# A minibinder at the edge of a thioesterase-like sheet

The starting design is a 93-residue minibinder that lays its first strand alongside a strand of its target, a fluoroacetyl-CoA-specific thioesterase-like domain-containing protein. All structures and changes in binding described here are predictions, and none has been measured.

Target sequence: MTELMGRAGEILHTVTPSDLATHWNNDIPVLATPILLWLSELAAMRALEDLLPTTAMTLGIAHDSRHLAPTPLGFTISVSARVKAVTGKYVTFDVKATDGFEVILSGTHTRAIIEREKFEERVADKSTGARP

Starting binder: LPRVTMIIVVAGLNFKTNIVTVTLRLYLDDGSTAKAKIRENRDSLLGRTRSKTVRDTAGRPVTLSIRARGDDLNVTVTYAGRDYRFTFDRSRR

Binder residues Thr5, Ile7, Val9 and Ala11 form backbone hydrogen bonds with target residues Thr14, Leu12, Glu10 and Ala8, an antiparallel pairing. Because side chains alternate along a strand, the intervening Met6, Ile8 and Val10 share a face, and they reach the target helix that carries Trp38, Leu42 and Arg46. From the binder's seventh strand, Tyr84, Phe86 and Phe88 cover the target's Leu12, Glu10 and Ala8.

Each step edits the parent, meaning the best binder so far, and is compared with it.

## The sheet surfaces facing the target's strand and helix

Step 1 puts phenylalanine in place of Tyr27, methionine in place of Tyr84 and glutamine in place of Phe86. Computed binding goes down sharply. In the parent, Tyr27 only grazes target Arg46, while Tyr84 and Phe86 both rest on target Leu12. The variant cannot be placed reliably on the target. Removing the rings from that leucine is a plausible cause, but the edits cannot be separated.

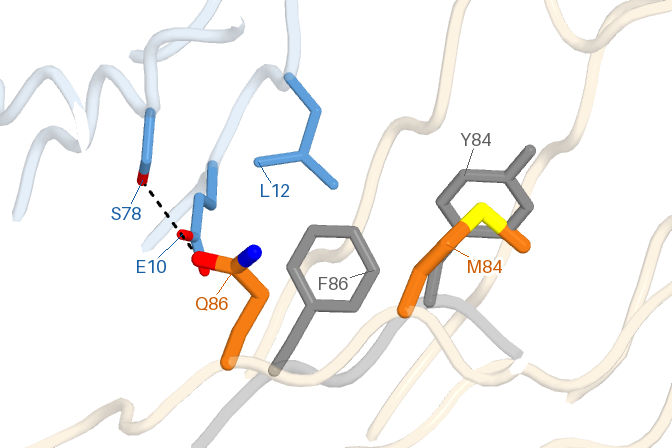
Glutamine in place of Phe86 and methionine in place of Tyr84, with old side chains in gray, new ones in orange, and target Glu10, Leu12 and Ser78 in blue. Here and below, any dashes link polar atoms that lie close in one sampled model; the text goes by what most predictions agree on, which may be fewer bonds.

Step 2, leucine in place of Arg25 on the second strand, gives a large predicted loss. The arginine lies against target Arg46, a like charge, but also forms a salt bridge with target Glu49. Leucine would remove both the repulsion and the attraction, which suggests that this charged patch needs a polar partner. No dependable model of the bound variant is available to check that.

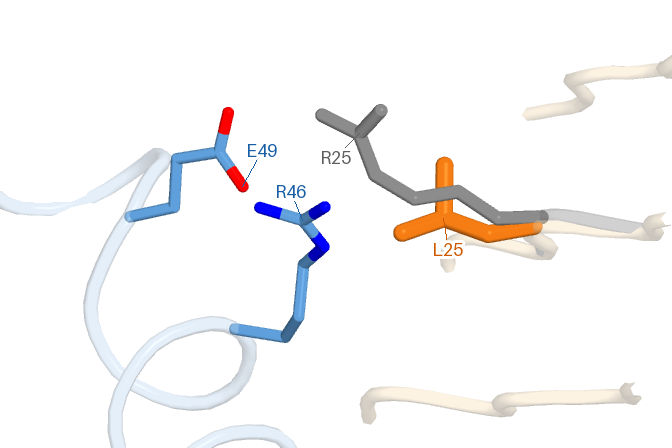
Leucine in place of Arg25, overlaid on the parent's pose beside target Arg46 and Glu49.

In step 3, leucine in place of Val10 is predicted to be strongly deleterious. The valine sits against Arg46 and Ala47 of the target helix, and with leucine the binding geometry becomes uncertain. Valine is compact and branches at its beta carbon, which suits a strand. The longer side chain may not fit while the strands stay paired.

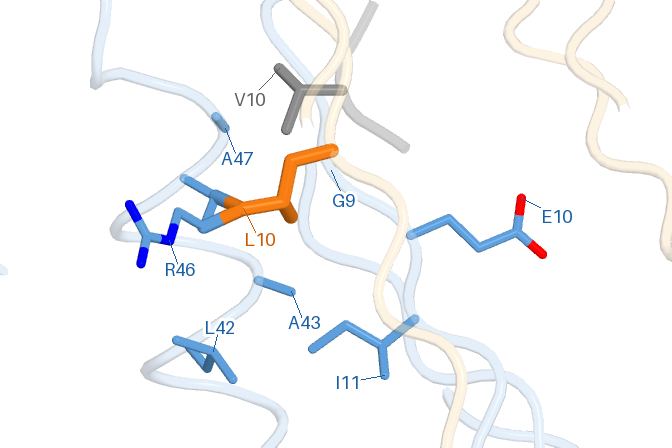
Leucine in place of Val10, among target residues including Ile11, Leu42, Ala43, Arg46 and Ala47.

## Along the pairing strand

Step 4 combines phenylalanine in place of Thr5, tyrosine in place of Ile7 and alanine in place of Thr23. It scores far below the parent. Thr5 and Ile7 supply backbone bonds to the target strand, whereas Thr23 hardly reaches target Asp50. No trustworthy complex emerges for the variant. New rings could crowd the pairing, although no single edit can be blamed.

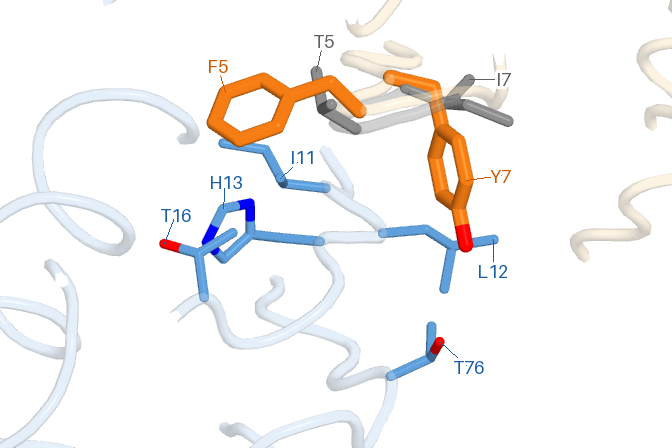
Phenylalanine in place of Thr5 and tyrosine in place of Ile7, overlaid on the parent's pose near target Leu12, His13, Thr16 and Thr76.

Step 5 brings leucine in place of Val4, histidine in place of Thr5 and histidine in place of Ala11, and predicted affinity is much lower. Val4 is a loop residue that just brushes target Thr14, while Thr5 and Ala11 hold opposite ends of the paired segment. Disturbing both ends may loosen it, but the variant's placement is too uncertain to show this.

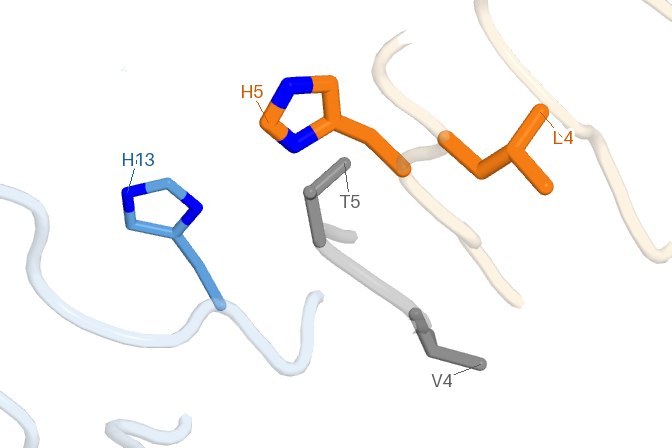
Histidine in place of Thr5 and leucine in place of Val4, overlaid on the parent's pose next to target His13.

## The aromatic strand and the flanking loops

With lysine in place of Phe86 in step 6, computed binding goes down. The ring spans target Glu10 and Leu12. Lysine stays against Glu10 and forms a salt bridge with it, but leaves Leu12, which now gains contact with binder Ile7. The likely lesson is that a surface ion pair, which competes with water, does not repay the loss of aromatic packing.

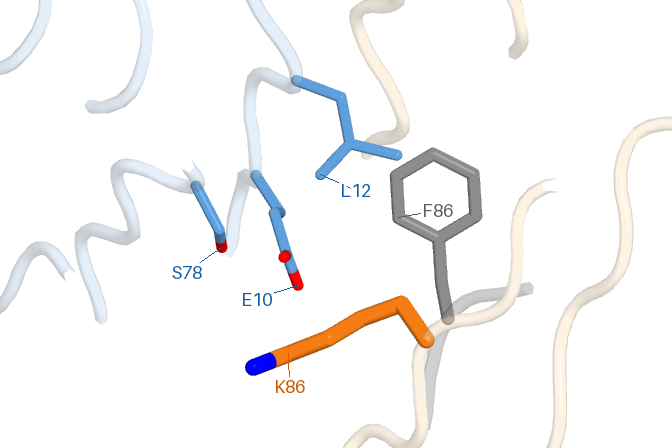
Lysine in place of Phe86, with target Glu10, Leu12 and Ser78.

Step 7, leucine in place of Phe15, is predicted to be neutral. Either side chain leans on target Glu3 from this binder loop, so the contact seems not to require a ring. The parent keeps its phenylalanine.

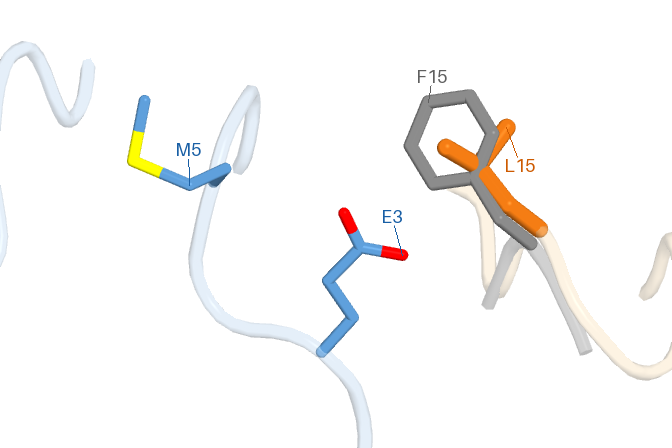
Leucine in place of Phe15, near target Glu3 and Met5.

Step 8 puts tyrosine in place of Arg92, and predicted affinity is about the same. The arginine, in the binder's tail, has a backbone hydrogen bond with target Arg82 but also brings a like charge close to it. Tyrosine gives up both and only skims target Gly6, while binder Ser91 settles against Arg82. These changes may cancel, or the tail may matter little. The edit is not kept.

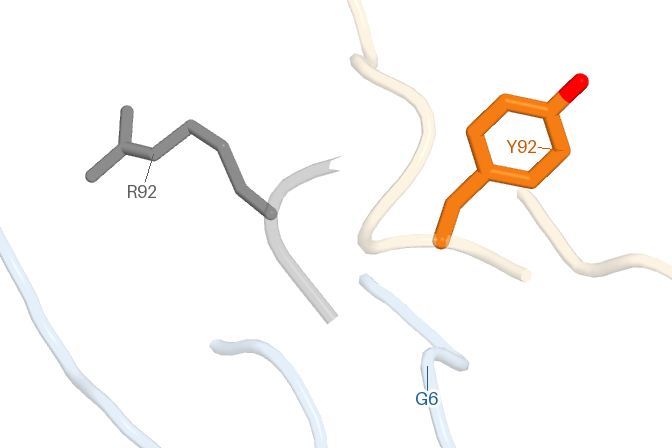
Tyrosine in place of Arg92 near target Gly6, with the parent overlaid on the variant's pose.

## Between the target's strand and helix

Leucine in place of Met6, in step 9, produces a predicted loss. Methionine reaches past target Ile11 and His13 on the strand to Trp38 and Leu42 on the helix. Leucine keeps only the strand contacts. Both residues are hydrophobic, so the difference probably lies in the reach and flexibility of methionine's unbranched chain.

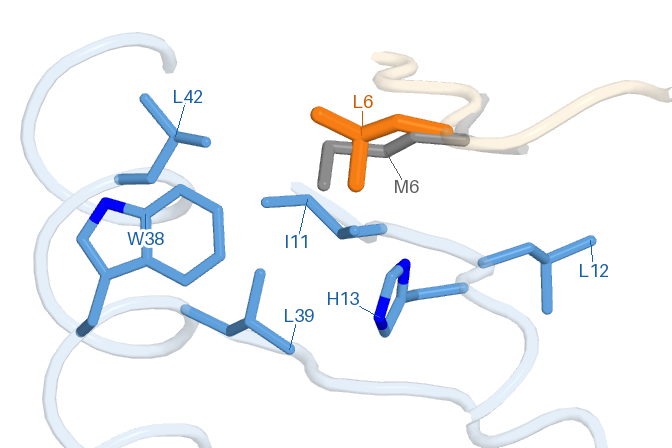
Leucine in place of Met6, with target Ile11, His13, Trp38 and Leu42.

Step 10 tries lysine in place of Met6 and scores below the parent. Lysine is long enough to touch target Ile11 and Leu42, and it hydrogen bonds to His13, but the Trp38 contact disappears. Length alone appears insufficient, and a charged tip is probably costly in such nonpolar surroundings. Leucine and lysine have the loss of Trp38 in common.

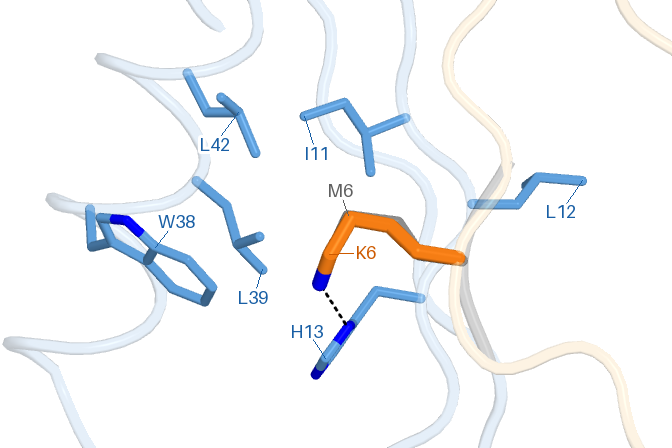
Lysine in place of Met6, with target Ile11, His13, Trp38 and Leu42.

Step 11 joins leucine in place of Met6 with tyrosine in place of Phe15 and asparagine in place of Thr23. The predicted loss is large. Leucine again misses the helix, tyrosine lets go of target Glu3, and asparagine gains a hydrogen bond to target Asp50. The drop exceeds that for leucine alone, so one or both of the other edits probably add a cost, despite the new bond.

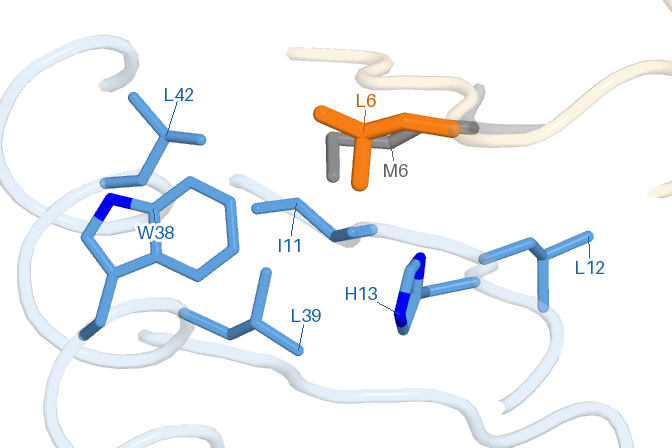
Leucine in place of Met6 in the combined variant, facing target Ile11, His13, Trp38 and Leu42.

## Around the target's Arg7 and Arg46

In step 12, tryptophan in place of Gly12 sends computed binding far down. The glycine, just beyond the paired segment, has only a glancing contact with target Arg7, and tryptophan lies against that arginine. The added contact does not explain the result. One possibility is that the backbone here needs glycine's flexibility or small size.

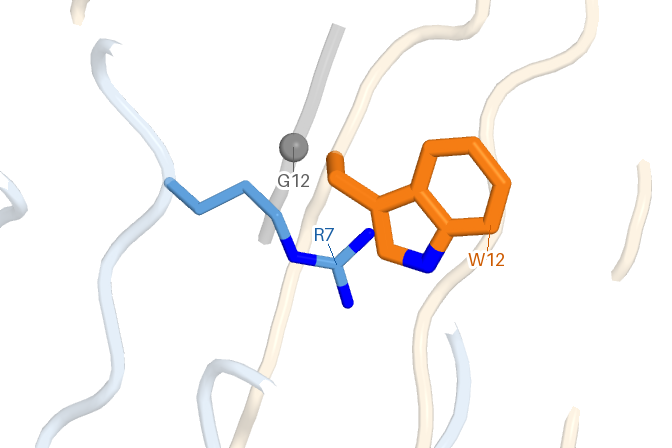
Tryptophan in place of Gly12, beside target Arg7.

In step 13, aspartate in place of Arg25 is predicted to be beneficial. The salt bridge to target Glu49 goes, but the like-charge encounter with target Arg46 becomes a salt bridge. Binder Tyr27 also gains a hydrogen bond to Arg46, and binder Ile7 comes against target Leu12. Since leucine at position 25 also removes the positive charge and fares badly, the gain seems to come from giving Arg46 a complementary partner. This variant becomes the parent.

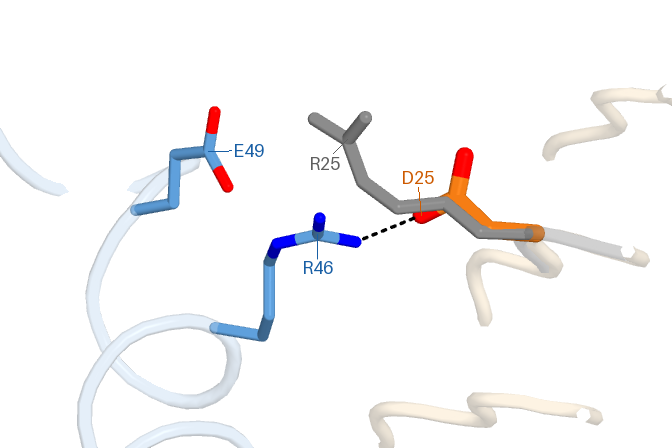
Aspartate in place of Arg25, with target Arg46 and Glu49.

## The pairing strand and its surroundings

Step 14 puts tyrosine in place of Ile7, now on its own, and predicted affinity is lower. Both residues make the backbone bond to target Leu12 and rest against it, so the contacts offer no explanation. Beta-branched isoleucine may simply fit this stretch of strand better.

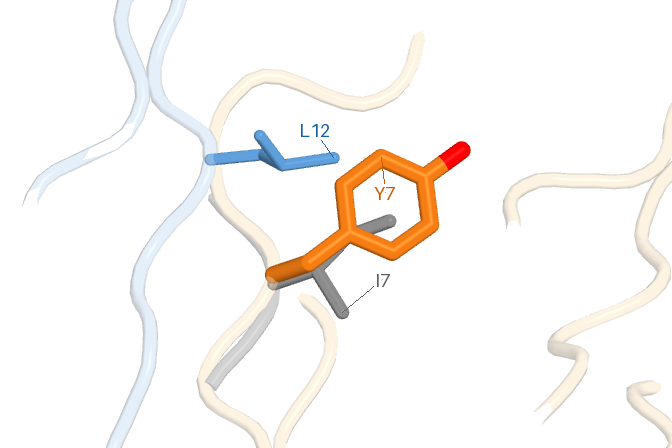
Tyrosine in place of Ile7, next to target Leu12.

Arginine in place of Ala11, in step 15, scores far below the parent. Alanine pairs through its backbone with target Ala8, and the variant has no well-defined bound position. Arginine could make the same backbone bond in principle, so its bulk or charge is the likelier problem. A need for a small residue would also fit step 5, where histidine is among the edits.

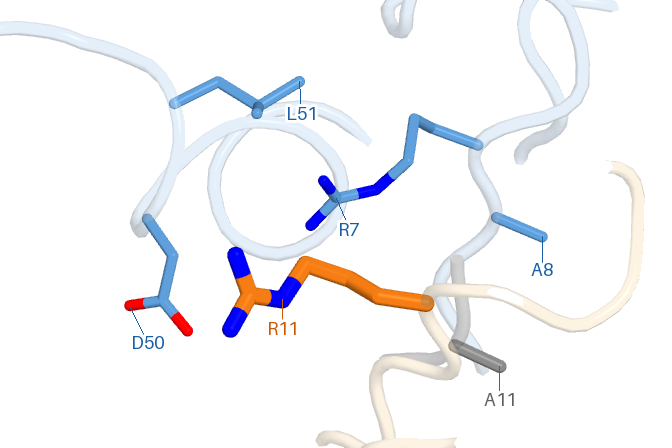
Arginine in place of Ala11, with target Arg7, Ala8, Asp50 and Leu51.

Step 16 combines proline in place of Val4, isoleucine in place of Leu26 and valine in place of Leu45. Computed binding goes up. Proline, like valine, only brushes target Thr14, and positions 26 and 45 have no lasting contact with the target before or after. Binder Ile7 even loses its packing against target Leu12, so the contacts do not account for the gain. Proline might stiffen the approach to the first strand, and isoleucine might favor the second strand's shape, but neither is tested alone. All three edits pass into the new parent, alongside Asp25.

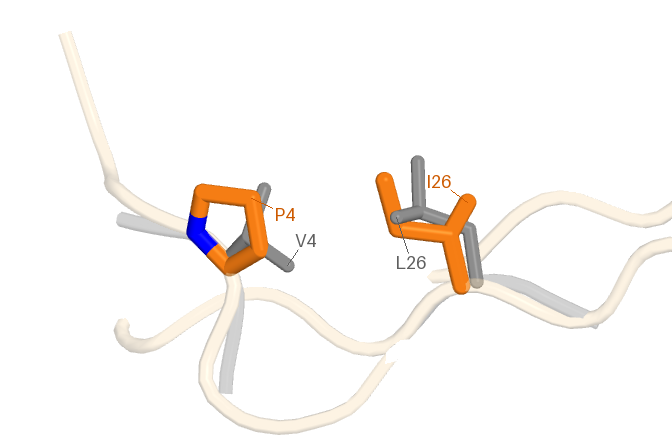
Proline in place of Val4 and isoleucine in place of Leu26, with no target residue near enough to be drawn.

Step 17 brings leucine in place of Met6, arginine in place of Phe86 and leucine in place of Arg93. The set is predicted to be strongly deleterious. In this parent Met6 touches target Ile11, His13 and Trp38, of which leucine retains only His13. Binder Thr5 also loses its backbone pairing with target Thr14. Arg86 keeps the ring's packing partners and adds a salt bridge to target Glu10 and a hydrogen bond to target Ser78, while position 93 trades a faint contact with target Arg82 for one with Gly6. The new polar bonds apparently cannot offset a loosened first strand, though each edit's share is unknown.

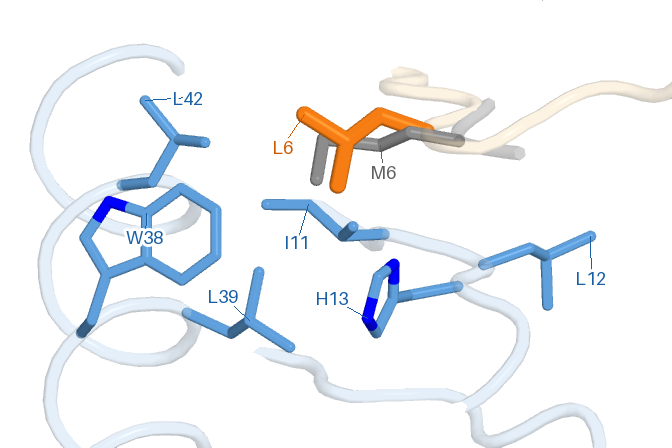
Leucine in place of Met6, shown against target Ile11, His13, Trp38 and Leu42.

With arginine in place of Val9 in step 18, predicted affinity is much lower. Valine pairs through its backbone with target Glu10, so a positive side chain might look complementary, yet the variant finds no convincing bound arrangement. A compact, strand-favoring residue is probably worth more here than a possible ion pair.

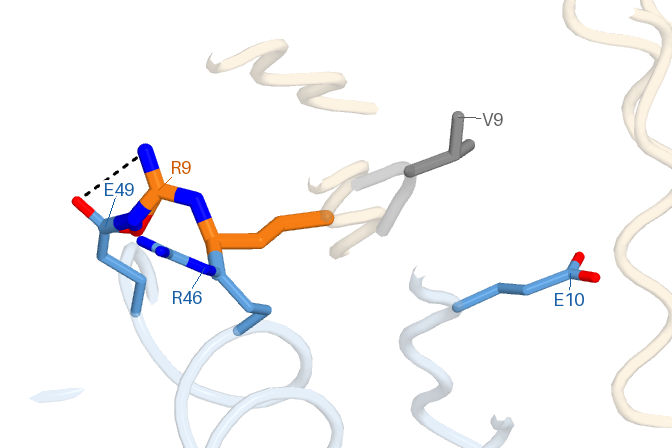
Arginine in place of Val9, with target Glu10, Arg46 and Glu49.

Step 19, glutamate in place of Val10, gives a large predicted loss. Glutamate still lies against target Arg46 and Ala47 and adds a salt bridge to target Arg7, so the contacts alone do not reveal the cost. Partly burying a carboxylate may contribute. Because uncharged leucine also fares badly here, the simpler inference is that the site prefers valine's size and shape.

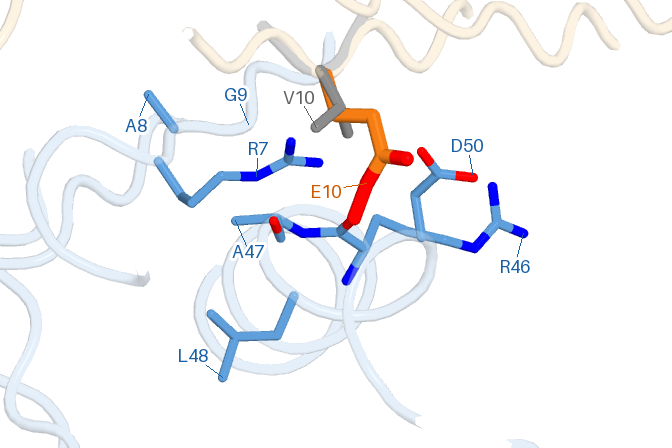
Glutamate in place of Val10, among target residues including Arg7, Arg46, Ala47 and Asp50.

## The interface as a whole

The best design is the one from step 16, carrying Pro4, Asp25, Ile26 and Val45. Its predicted binding is far above that of the start, and its interface is modelled with confidence. It retains the strand pairing and the aromatic cover, with binder Asp25 bridging to target Arg46 and binder Asn14 hydrogen bonding to target Glu3.

Final binder: LPRPTMIIVVAGLNFKTNIVTVTLDIYLDDGSTAKAKIRENRDSVLGRTRSKTVRDTAGRPVTLSIRARGDDLNVTVTYAGRDYRFTFDRSRR

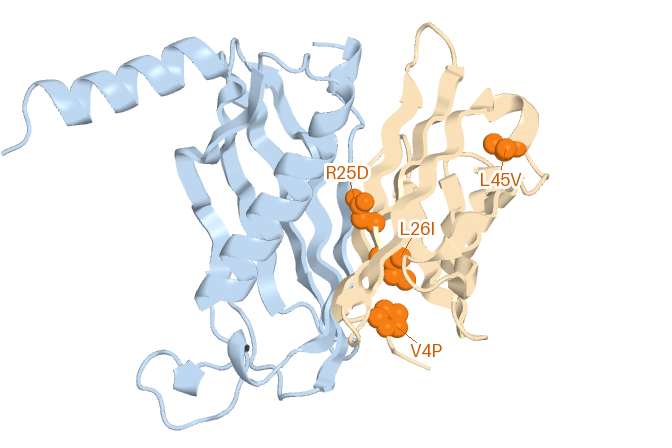
The final complex, with the target in pale blue, the binder in pale orange and the side chains that differ from the start as orange spheres.

The predictions favor a binder that pairs its backbone with the target from Ala8 to Thr14, using small or beta-branched residues such as Thr5, Ile7, Val9 and Ala11, followed by Gly12. Toward the helix, they favor a long, flexible, nonpolar Met6 that reaches target Trp38 and a compact Val10, with the untested Ile8 packed between them. Target Arg46 is best met by aspartate at binder position 25. Aromatic residues at binder positions 84, 86 and 88 cover the target strand's other face, although only Phe86 is tested alone.

The edits to avoid, by these predictions, put bulk or charge into the pairing strand, leave position 25 nonpolar, or trade hydrophobic packing for a salt bridge. Binder loop positions 15 and 92 each tolerate a substitution, with no predicted gain from it.